Client: My target is a bacterial pyridoxamine 5'-phosphate oxidase family protein: MIIVEKAGELIAKSSEITLASINENGYPRICVLSKTKSEGIRKLWVSTGTNSVKVRHFIENPKASACICIDGNSITLLGRVSIMQDPIIKKEMWLDWFINHYSGGIDDPNYCILEFETIEATLWIDGEFVTVGGDQI

My starting design is an 80-residue minibinder: MEELLREKISEYKDGETILIAHPPKMLIKVFNTAQKVIKELGKDIVPNIAKRNGEYNILIRPKGGKPDEDRETTVYIDLN

Computed backbone of the complex, before any changes:
Amino acid sequence: MIIVEKAGELIAKSSEITLASINENGYPRICVLSKTKSEGIRKLWVSTGTNSVKVRHFIENPKASACICIDGNSITLLGRVSIMQDPIIKKEMWLDWFINHYSGGIDDPNYCILEFETIEATLWIDGEFVTVGGDQI
Amino acid sequence: MEELLREKISEYKDGETILIAHPPKMLIKVFNTAQKVIKELGKDIVPNIAKRNGEYNILIRPKGGKPDEDRETTVYIDLN
């Protein structure tokens, strides 16, 4: 679908996403994270600290939502988050300025990648509203 | 738990990969304890959160190098 492809291009241009996790009491918690990579609307990768509140939430409950707002367009994703510390993934996702947060470099155990995998997307792009899921992702 | 991890990590030999089995809720506690012990012992190894068969575990491995799934586990620690 053309709108899904356009949404993926908009996500690719974005350096940050807003991500929601579910806390131990069932409340959503929202934060802004640096996006390191995306594949269409299907998968997004972000960096965070291993000991962060959101990592603890995703360990217990992988259910998540992400939001990207860019150029008057809105992309809302429902999905699941996986914790990733595989060295190949961490090397691929590393950005030069991460040294300011992870002084041990790519191998810093506090450097953590979250993989977001989309189940459903609601798109508001150029005046069109659509919700897509399943094979349309 | 700290004492067992200190004992096993002190015995670490170059190139080994340690897999730690633990209850799921202990993941972050095990990660932080391993990181603390490694630092105190001055070892050039790192703890990683790794997913195997749908479950998260802690691997302790040399810095850099191969993907965690390509490394053979040479030491096993059971905290269950």

Where do they meet?

Consultant: The binder's second helix covers target Thr50, Asn51, Ile59 and Pro109. Its second and third strands meet target Ile83 and Gln85, and a loop reaches target Asp86, Ile88 and Asp107. All structures and binding effects here are computed and await experimental confirmation. Residues are the binder's unless marked as the target's, and the parent is the best design so far.

Client: Lys51 grazes target Ser82, and Lys66 target Pro87. True or false: p.Lys51Glu+p.Lys66Arg would cost some binding.

Consultant: True, a loss is predicted. Neither replacement holds a steady contact. Removing positive charge near an acidic site may contribute.

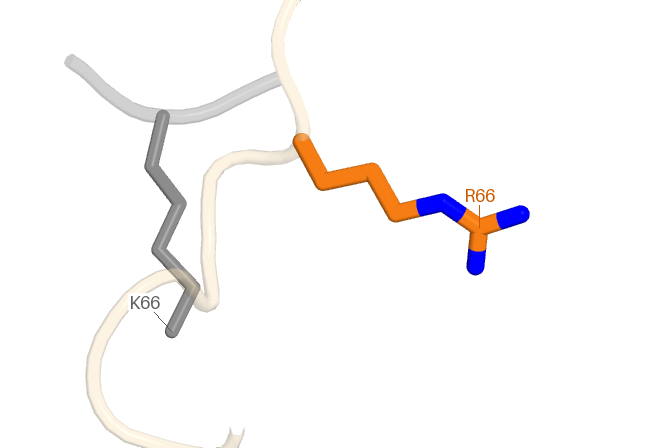
Mutation p.Lys66Arg, with the old binder overlaid on the new pose: old side chains are gray, new ones orange, and target residues blue, though none is close enough here. Dashes in these pictures mark polar contacts in a single prediction; the description keeps to bonds found in a majority of the models.

Client: Loop residue Lys63 rests against target Asp107. Does p.Lys63Asp+p.Lys66Arg bind more tightly than the parent?

Consultant: No, predicted binding is far weaker. Arg66 gains a salt bridge to target Asp86, but Asp63 probably repels target Asp107, which loses its hydrogen bond to Gly64's backbone.

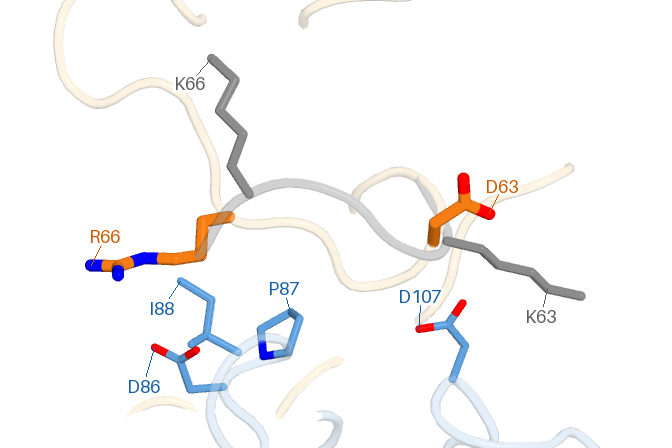
Mutations p.Lys63Asp+p.Lys66Arg, with target Asp86, Pro87, Ile88 and Asp107.

Client: In that loop, Pro67 touches target Ile88. Does p.Lys63Arg+p.Pro67Ile lose or gain affinity?

Consultant: It loses much of its predicted affinity. Arg63 still meets target Asp107, but Ile67 has no lasting contact and the binder shifts. Proline's rigidity may help shape the loop.

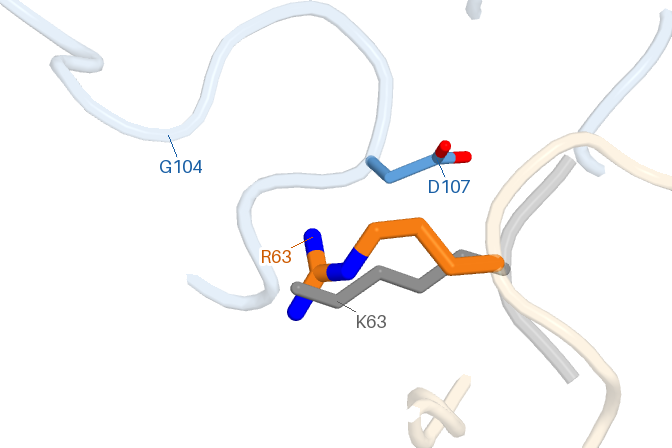
Mutation p.Lys63Arg, with target Gly104 and Asp107.

Client: With p.Lys51Gln+p.Pro67Trp, at the positions by target Ser82 and Ile88, should we expect improvement?

Consultant: No, expect no meaningful change, so the parent stays. Gln51 still skims target Ser82, while Trp67 leans on target Pro87, perhaps compensating for the proline's lost contact.

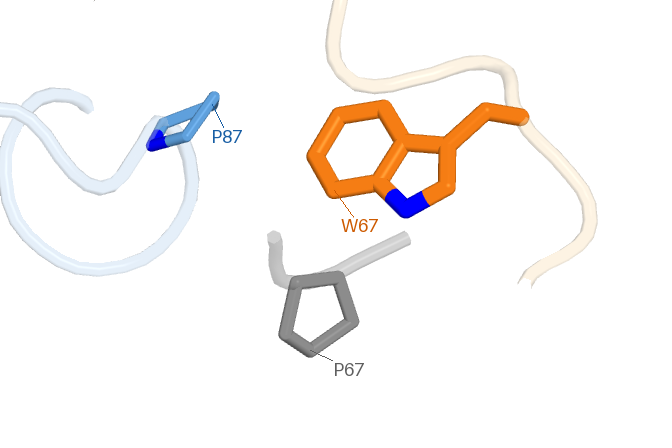
Mutation p.Pro67Trp by target Pro87, with the old binder overlaid on the new pose.

Client: Ile28, on the second helix, touches target Ile59. Does p.Ile28Met favour binding or disfavour it?

Consultant: It favours predicted binding, and this variant becomes the parent. Met28 keeps target Ile59 and adds target Thr50 and Asn51. Its longer, flexible side chain apparently spans the patch better.

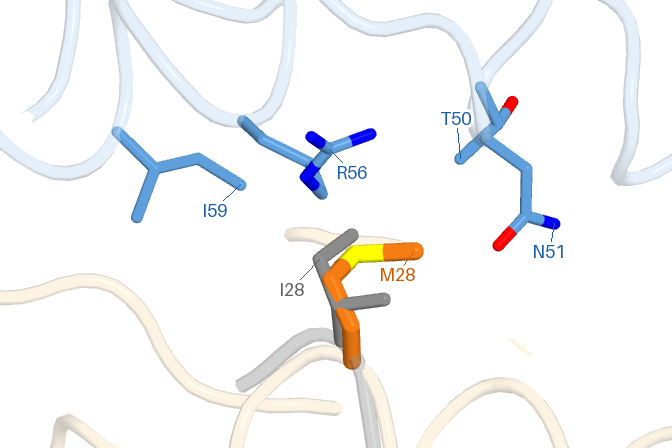
Mutation p.Ile28Met, with target Thr50, Asn51, Arg56 and Ile59.

Client: Strand residue Val46 brushes target Asp107 and Pro109, and loop residue Asp68 brushes target Asp86. True or false: p.Val46Leu+p.Asp68Asn would cost binding.

Consultant: True, modelled binding falls. Leu46 sits more closely against both partners, but Asn68 disengages and Asn48 leaves target Gln85. Extra bulk may disturb the strand's fit.

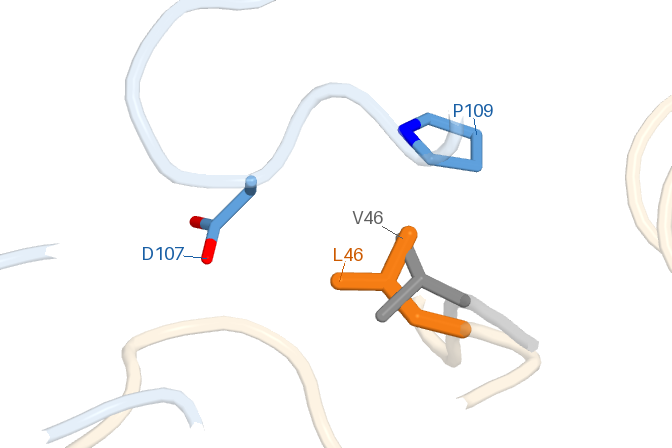
Mutation p.Val46Leu, with target Asp107 and Pro109.

Client: Leu19, on the first strand, has no stable target contact. Does p.Leu19Gln+p.Val46Leu bind more tightly?

Consultant: No, predicted binding is weaker. Gln19 stays off the target, and Leu46 contacts target Asp107. Leucine features in both declines, making it suspect, though neither variant isolates it.

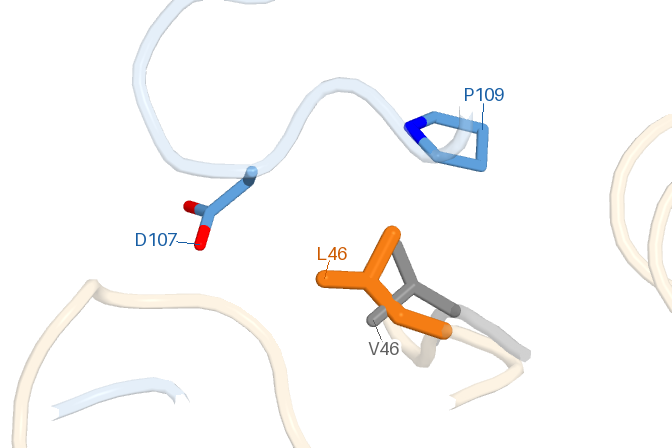
Mutation p.Val46Leu beside target Asp107 and Pro109.

Client: Arg61, on the third strand, lies against target Pro87. Does p.Arg61His lose or gain affinity?

Consultant: It loses predicted affinity, despite new loop contacts nearby. His61 only grazes target Pro87, suggesting that arginine's reach matters.

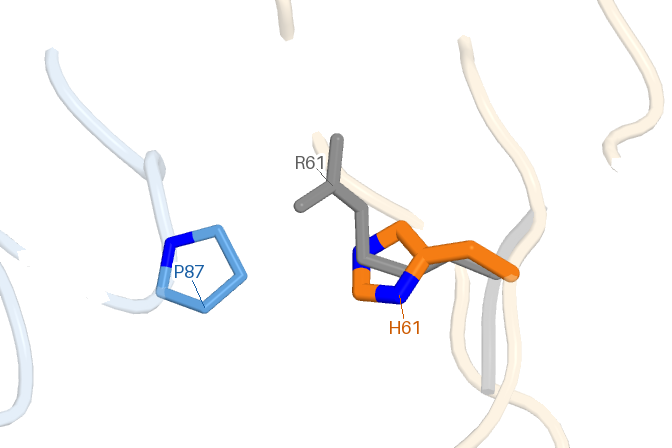
Mutation p.Arg61His, with target Pro87.

Client: If we introduced p.Arg61Tyr instead, should the binder improve?

Consultant: No, expect a decline. Tyr61 preserves the contact with target Pro87, so packing alone seems insufficient. Arginine's charge or flexible hydrogen bonding may be what both rings lack.

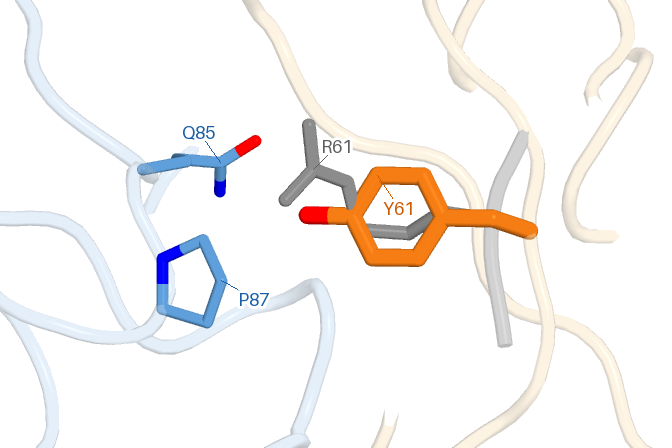
Mutation p.Arg61Tyr, with target Gln85 and Pro87.

Client: Asn48, on the second strand, contacts target Gln85, while Leu19 has no partner. Does p.Leu19Gln+p.Asn48Ala favour binding or disfavour it?

Consultant: It favours modelled binding, and both mutations carry forward. Ala48 hardly reaches target Gln85, but Arg61 now hydrogen-bonds to that residue's backbone, and Asp68 gains a backbone hydrogen bond with target Asp86. Alanine plausibly makes room, although Gln19 could contribute.

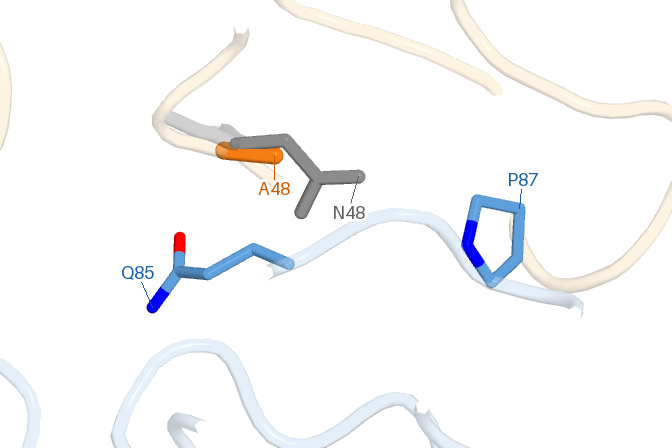
Mutation p.Asn48Ala, with target Gln85 and Pro87.

Client: Lys66 only skims target Pro87. True or false: p.Lys66Glu would cost binding.

Consultant: True, predicted binding drops. Glu66 finds no steady partner, and Asp68 loses its bond with target Asp86. Another negative charge may push the loop from this acidic surface.

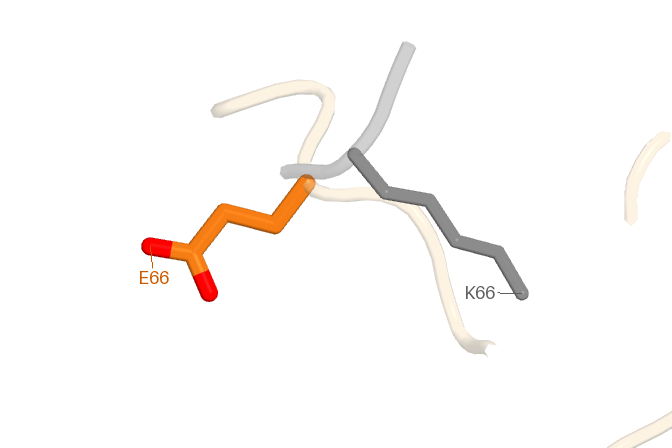
Mutation p.Lys66Glu, with no target residue near enough to draw.

Client: Strand residue Ile49 nestles against target Ile83 and Gln85, with a backbone hydrogen bond to the latter. Arg61 holds target Gln85 and Pro87. Does p.Ile49Gln+p.Arg61Asp bind more tightly?

Consultant: No, it is predicted to be far weaker. No reliable pose emerges, so the new contacts are unknown. Losing a central hydrophobic side chain and reversing a charge could both hurt.

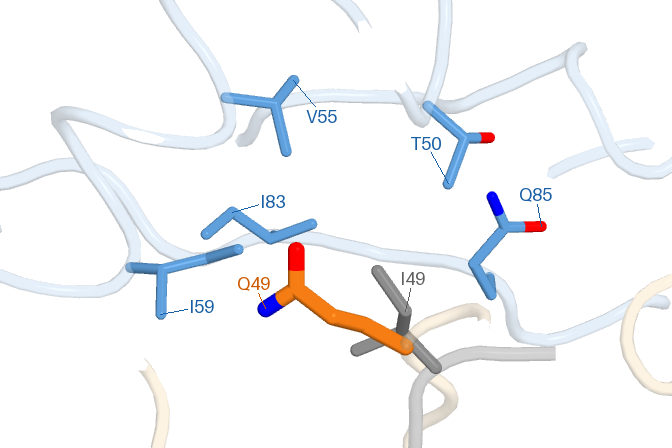
Mutation p.Ile49Gln, with target Thr50, Val55, Ile59, Ile83 and Gln85.

Client: Met28 spans target Thr50, Asn51 and Ile59, and loop residue Glu69 grazes target Asp86. Does p.Met28Arg+p.Glu69Met lose or gain affinity?

Consultant: Predicted affinity falls sharply. Arg28 hydrogen-bonds to the backbone of target Asn51 and Ser52, but leaves target Ile59 and approaches positively charged target Arg56. Lost packing and repulsion probably outweigh those bonds. Met69 has no steady contact, and Asp68's backbone bond also disappears.

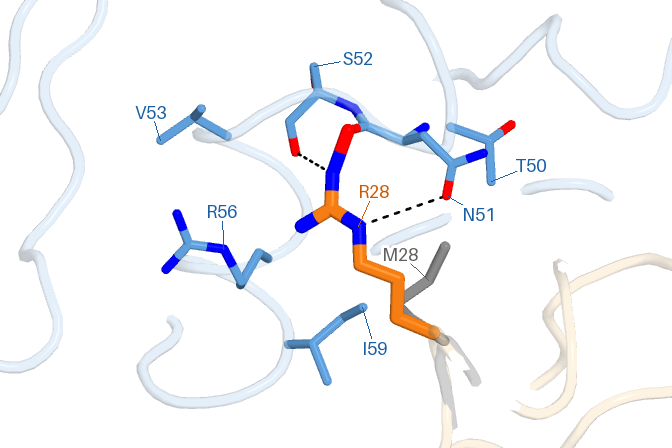
Mutation p.Met28Arg, with target Asn51, Ser52, Arg56 and Ile59.

Client: Ala48 lightly touches target Gln85, as Lys66 does target Pro87. Should we expect improvement from p.Ala48Val+p.Lys66Leu?

Consultant: No, expect a large decline. Val48 only brushes target Gln85, and Leu66 target Ile88, while Asp68 loses its backbone bond. Branching at 48 or the missing charge at 66 could be responsible.

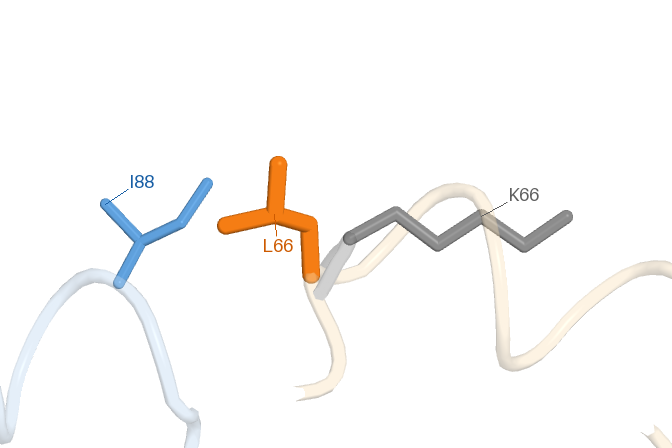
Mutation p.Lys66Leu, with target Ile88.

Client: Val46 now rests on target Pro109, and Asp68 bonds with target Asp86. Does p.Val46Thr+p.Asp68Ser favour binding or disfavour it?

Consultant: It disfavours computed binding. Thr46 trades its packing for a hydrogen bond to target Asp107's backbone, and Ser68 disengages. The new bond apparently cannot repay those losses.

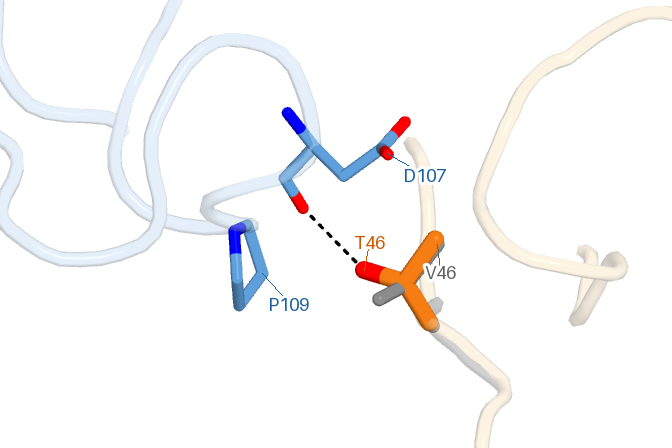
Mutation p.Val46Thr, with target Asp107 and Pro109.

Client: Loop residue His22 has no steady target contact, and helix residue Gln35 touches target Pro109. True or false: p.His22Thr+p.Gln35Asp would cost binding.

Consultant: False, it gains predicted binding and becomes the parent. Asp35 still touches target Pro109, and Thr22 stays clear. Arg61 no longer sits near the like charge of target Lys90, but the contacts don't clearly explain the gain or single out either mutation.

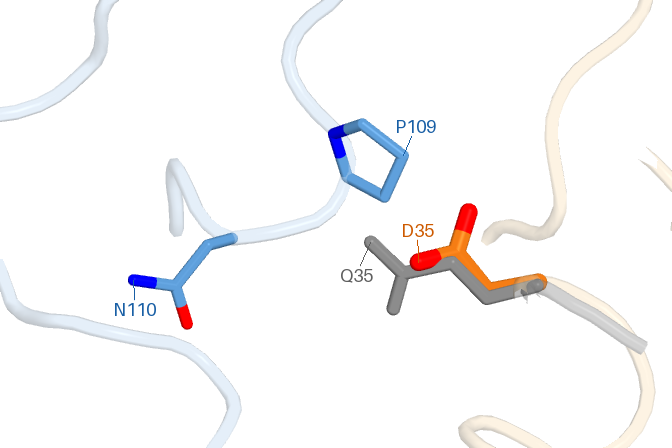
Mutation p.Gln35Asp, with target Pro109 and Asn110.

Client: Met28 covers target Thr50, Asn51 and Ile59, and Ala48 skims target Gln85. Does the reversion p.Met28Ile+p.Ala48Asn bind more tightly?

Consultant: No, modelled binding is weaker. Ile28 contacts target Arg56 and Ile59 but gives up the other two. Asn48 bonds to target Gln85's backbone while Arg61 loses that bond, suggesting competition.

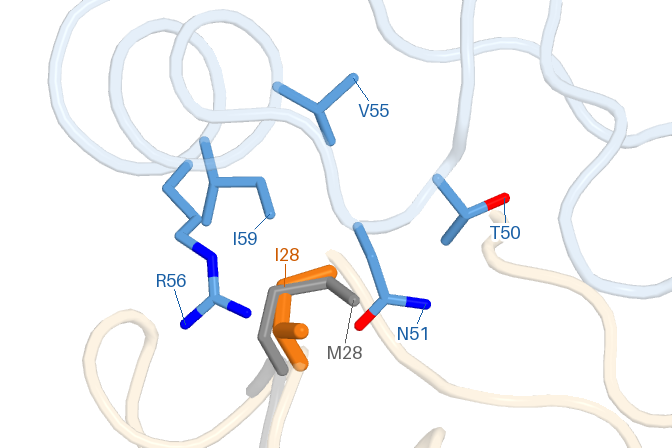
Mutation p.Met28Ile, with target Thr50, Asn51, Arg56 and Ile59.

Client: Does p.Ala48Gln alone, at that light contact with target Gln85, lose or gain affinity?

Consultant: It loses predicted affinity. Gln48 presses against target Gln85 and bonds to its backbone, and again Arg61's bond goes. This supports the inference that position 48 serves best by leaving room for the arginine.

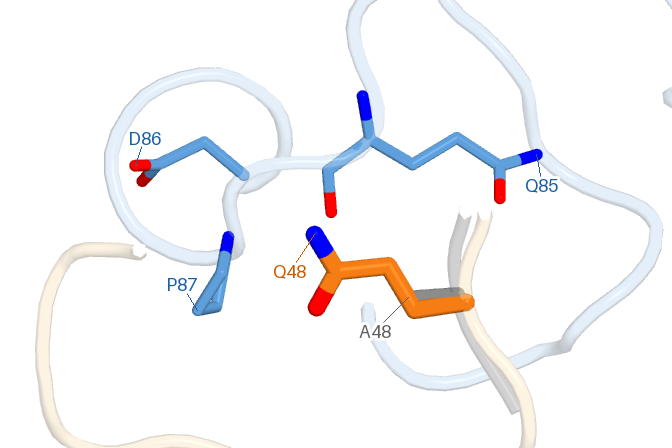
Mutation p.Ala48Gln, with target Gln85, Asp86 and Pro87.

Client: Which design is best overall?

Consultant: The one carrying p.Leu19Gln+p.His22Thr+p.Ile28Met+p.Gln35Asp+p.Asn48Ala, which is predicted to bind far better than the start and has a confidently modelled interface: MEELLREKISEYKDGETIQIATPPKMLMKVFNTADKVIKELGKDIVPAIAKRNGEYNILIRPKGGKPDEDRETTVYIDLN

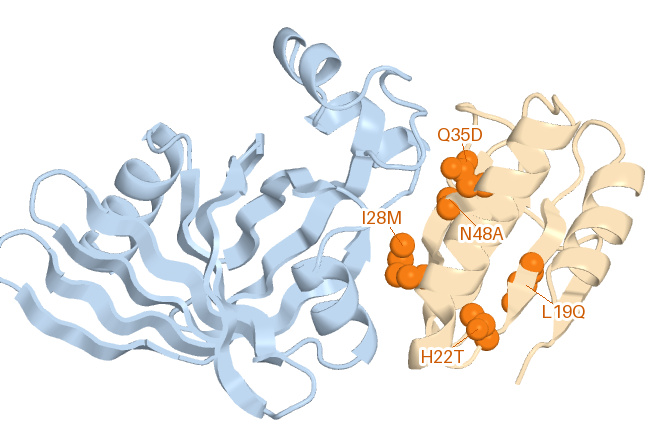
The final complex, with the target pale blue, the binder pale orange and side chains that differ from the start as orange spheres.

Client: What does this target want from a binder?

Consultant: The predictions favour a hydrophobic centre: Leu27, Met28 and Phe31 over target Thr50 and Ile59, Val46 and Pro47 on target Pro109, and Ile49 and Tyr56 on target Ile83. Methionine's advantage over isoleucine at 28 is directly isolated, whereas several of these positions are supported only by their contacts.

Around that centre, they favour hydrogen bonds: Asn32 to target Asn51, Ile49 and Arg61 to target Gln85, and the loop backbone to target Asp86 and Asp107. That suggests keeping a long, positive side chain at 61, a small one at 48, and the lysines at 63 and 66.

They argue against acids at 63 or 66, rings at 61 and larger residues at 48. Less certainly, since those mutations come in pairs, avoid arginine at 28, a polar residue at 49, and leucine or threonine at 46. An added hydrogen bond seems a poor trade when it displaces a neighbour's bond or sacrifices packing.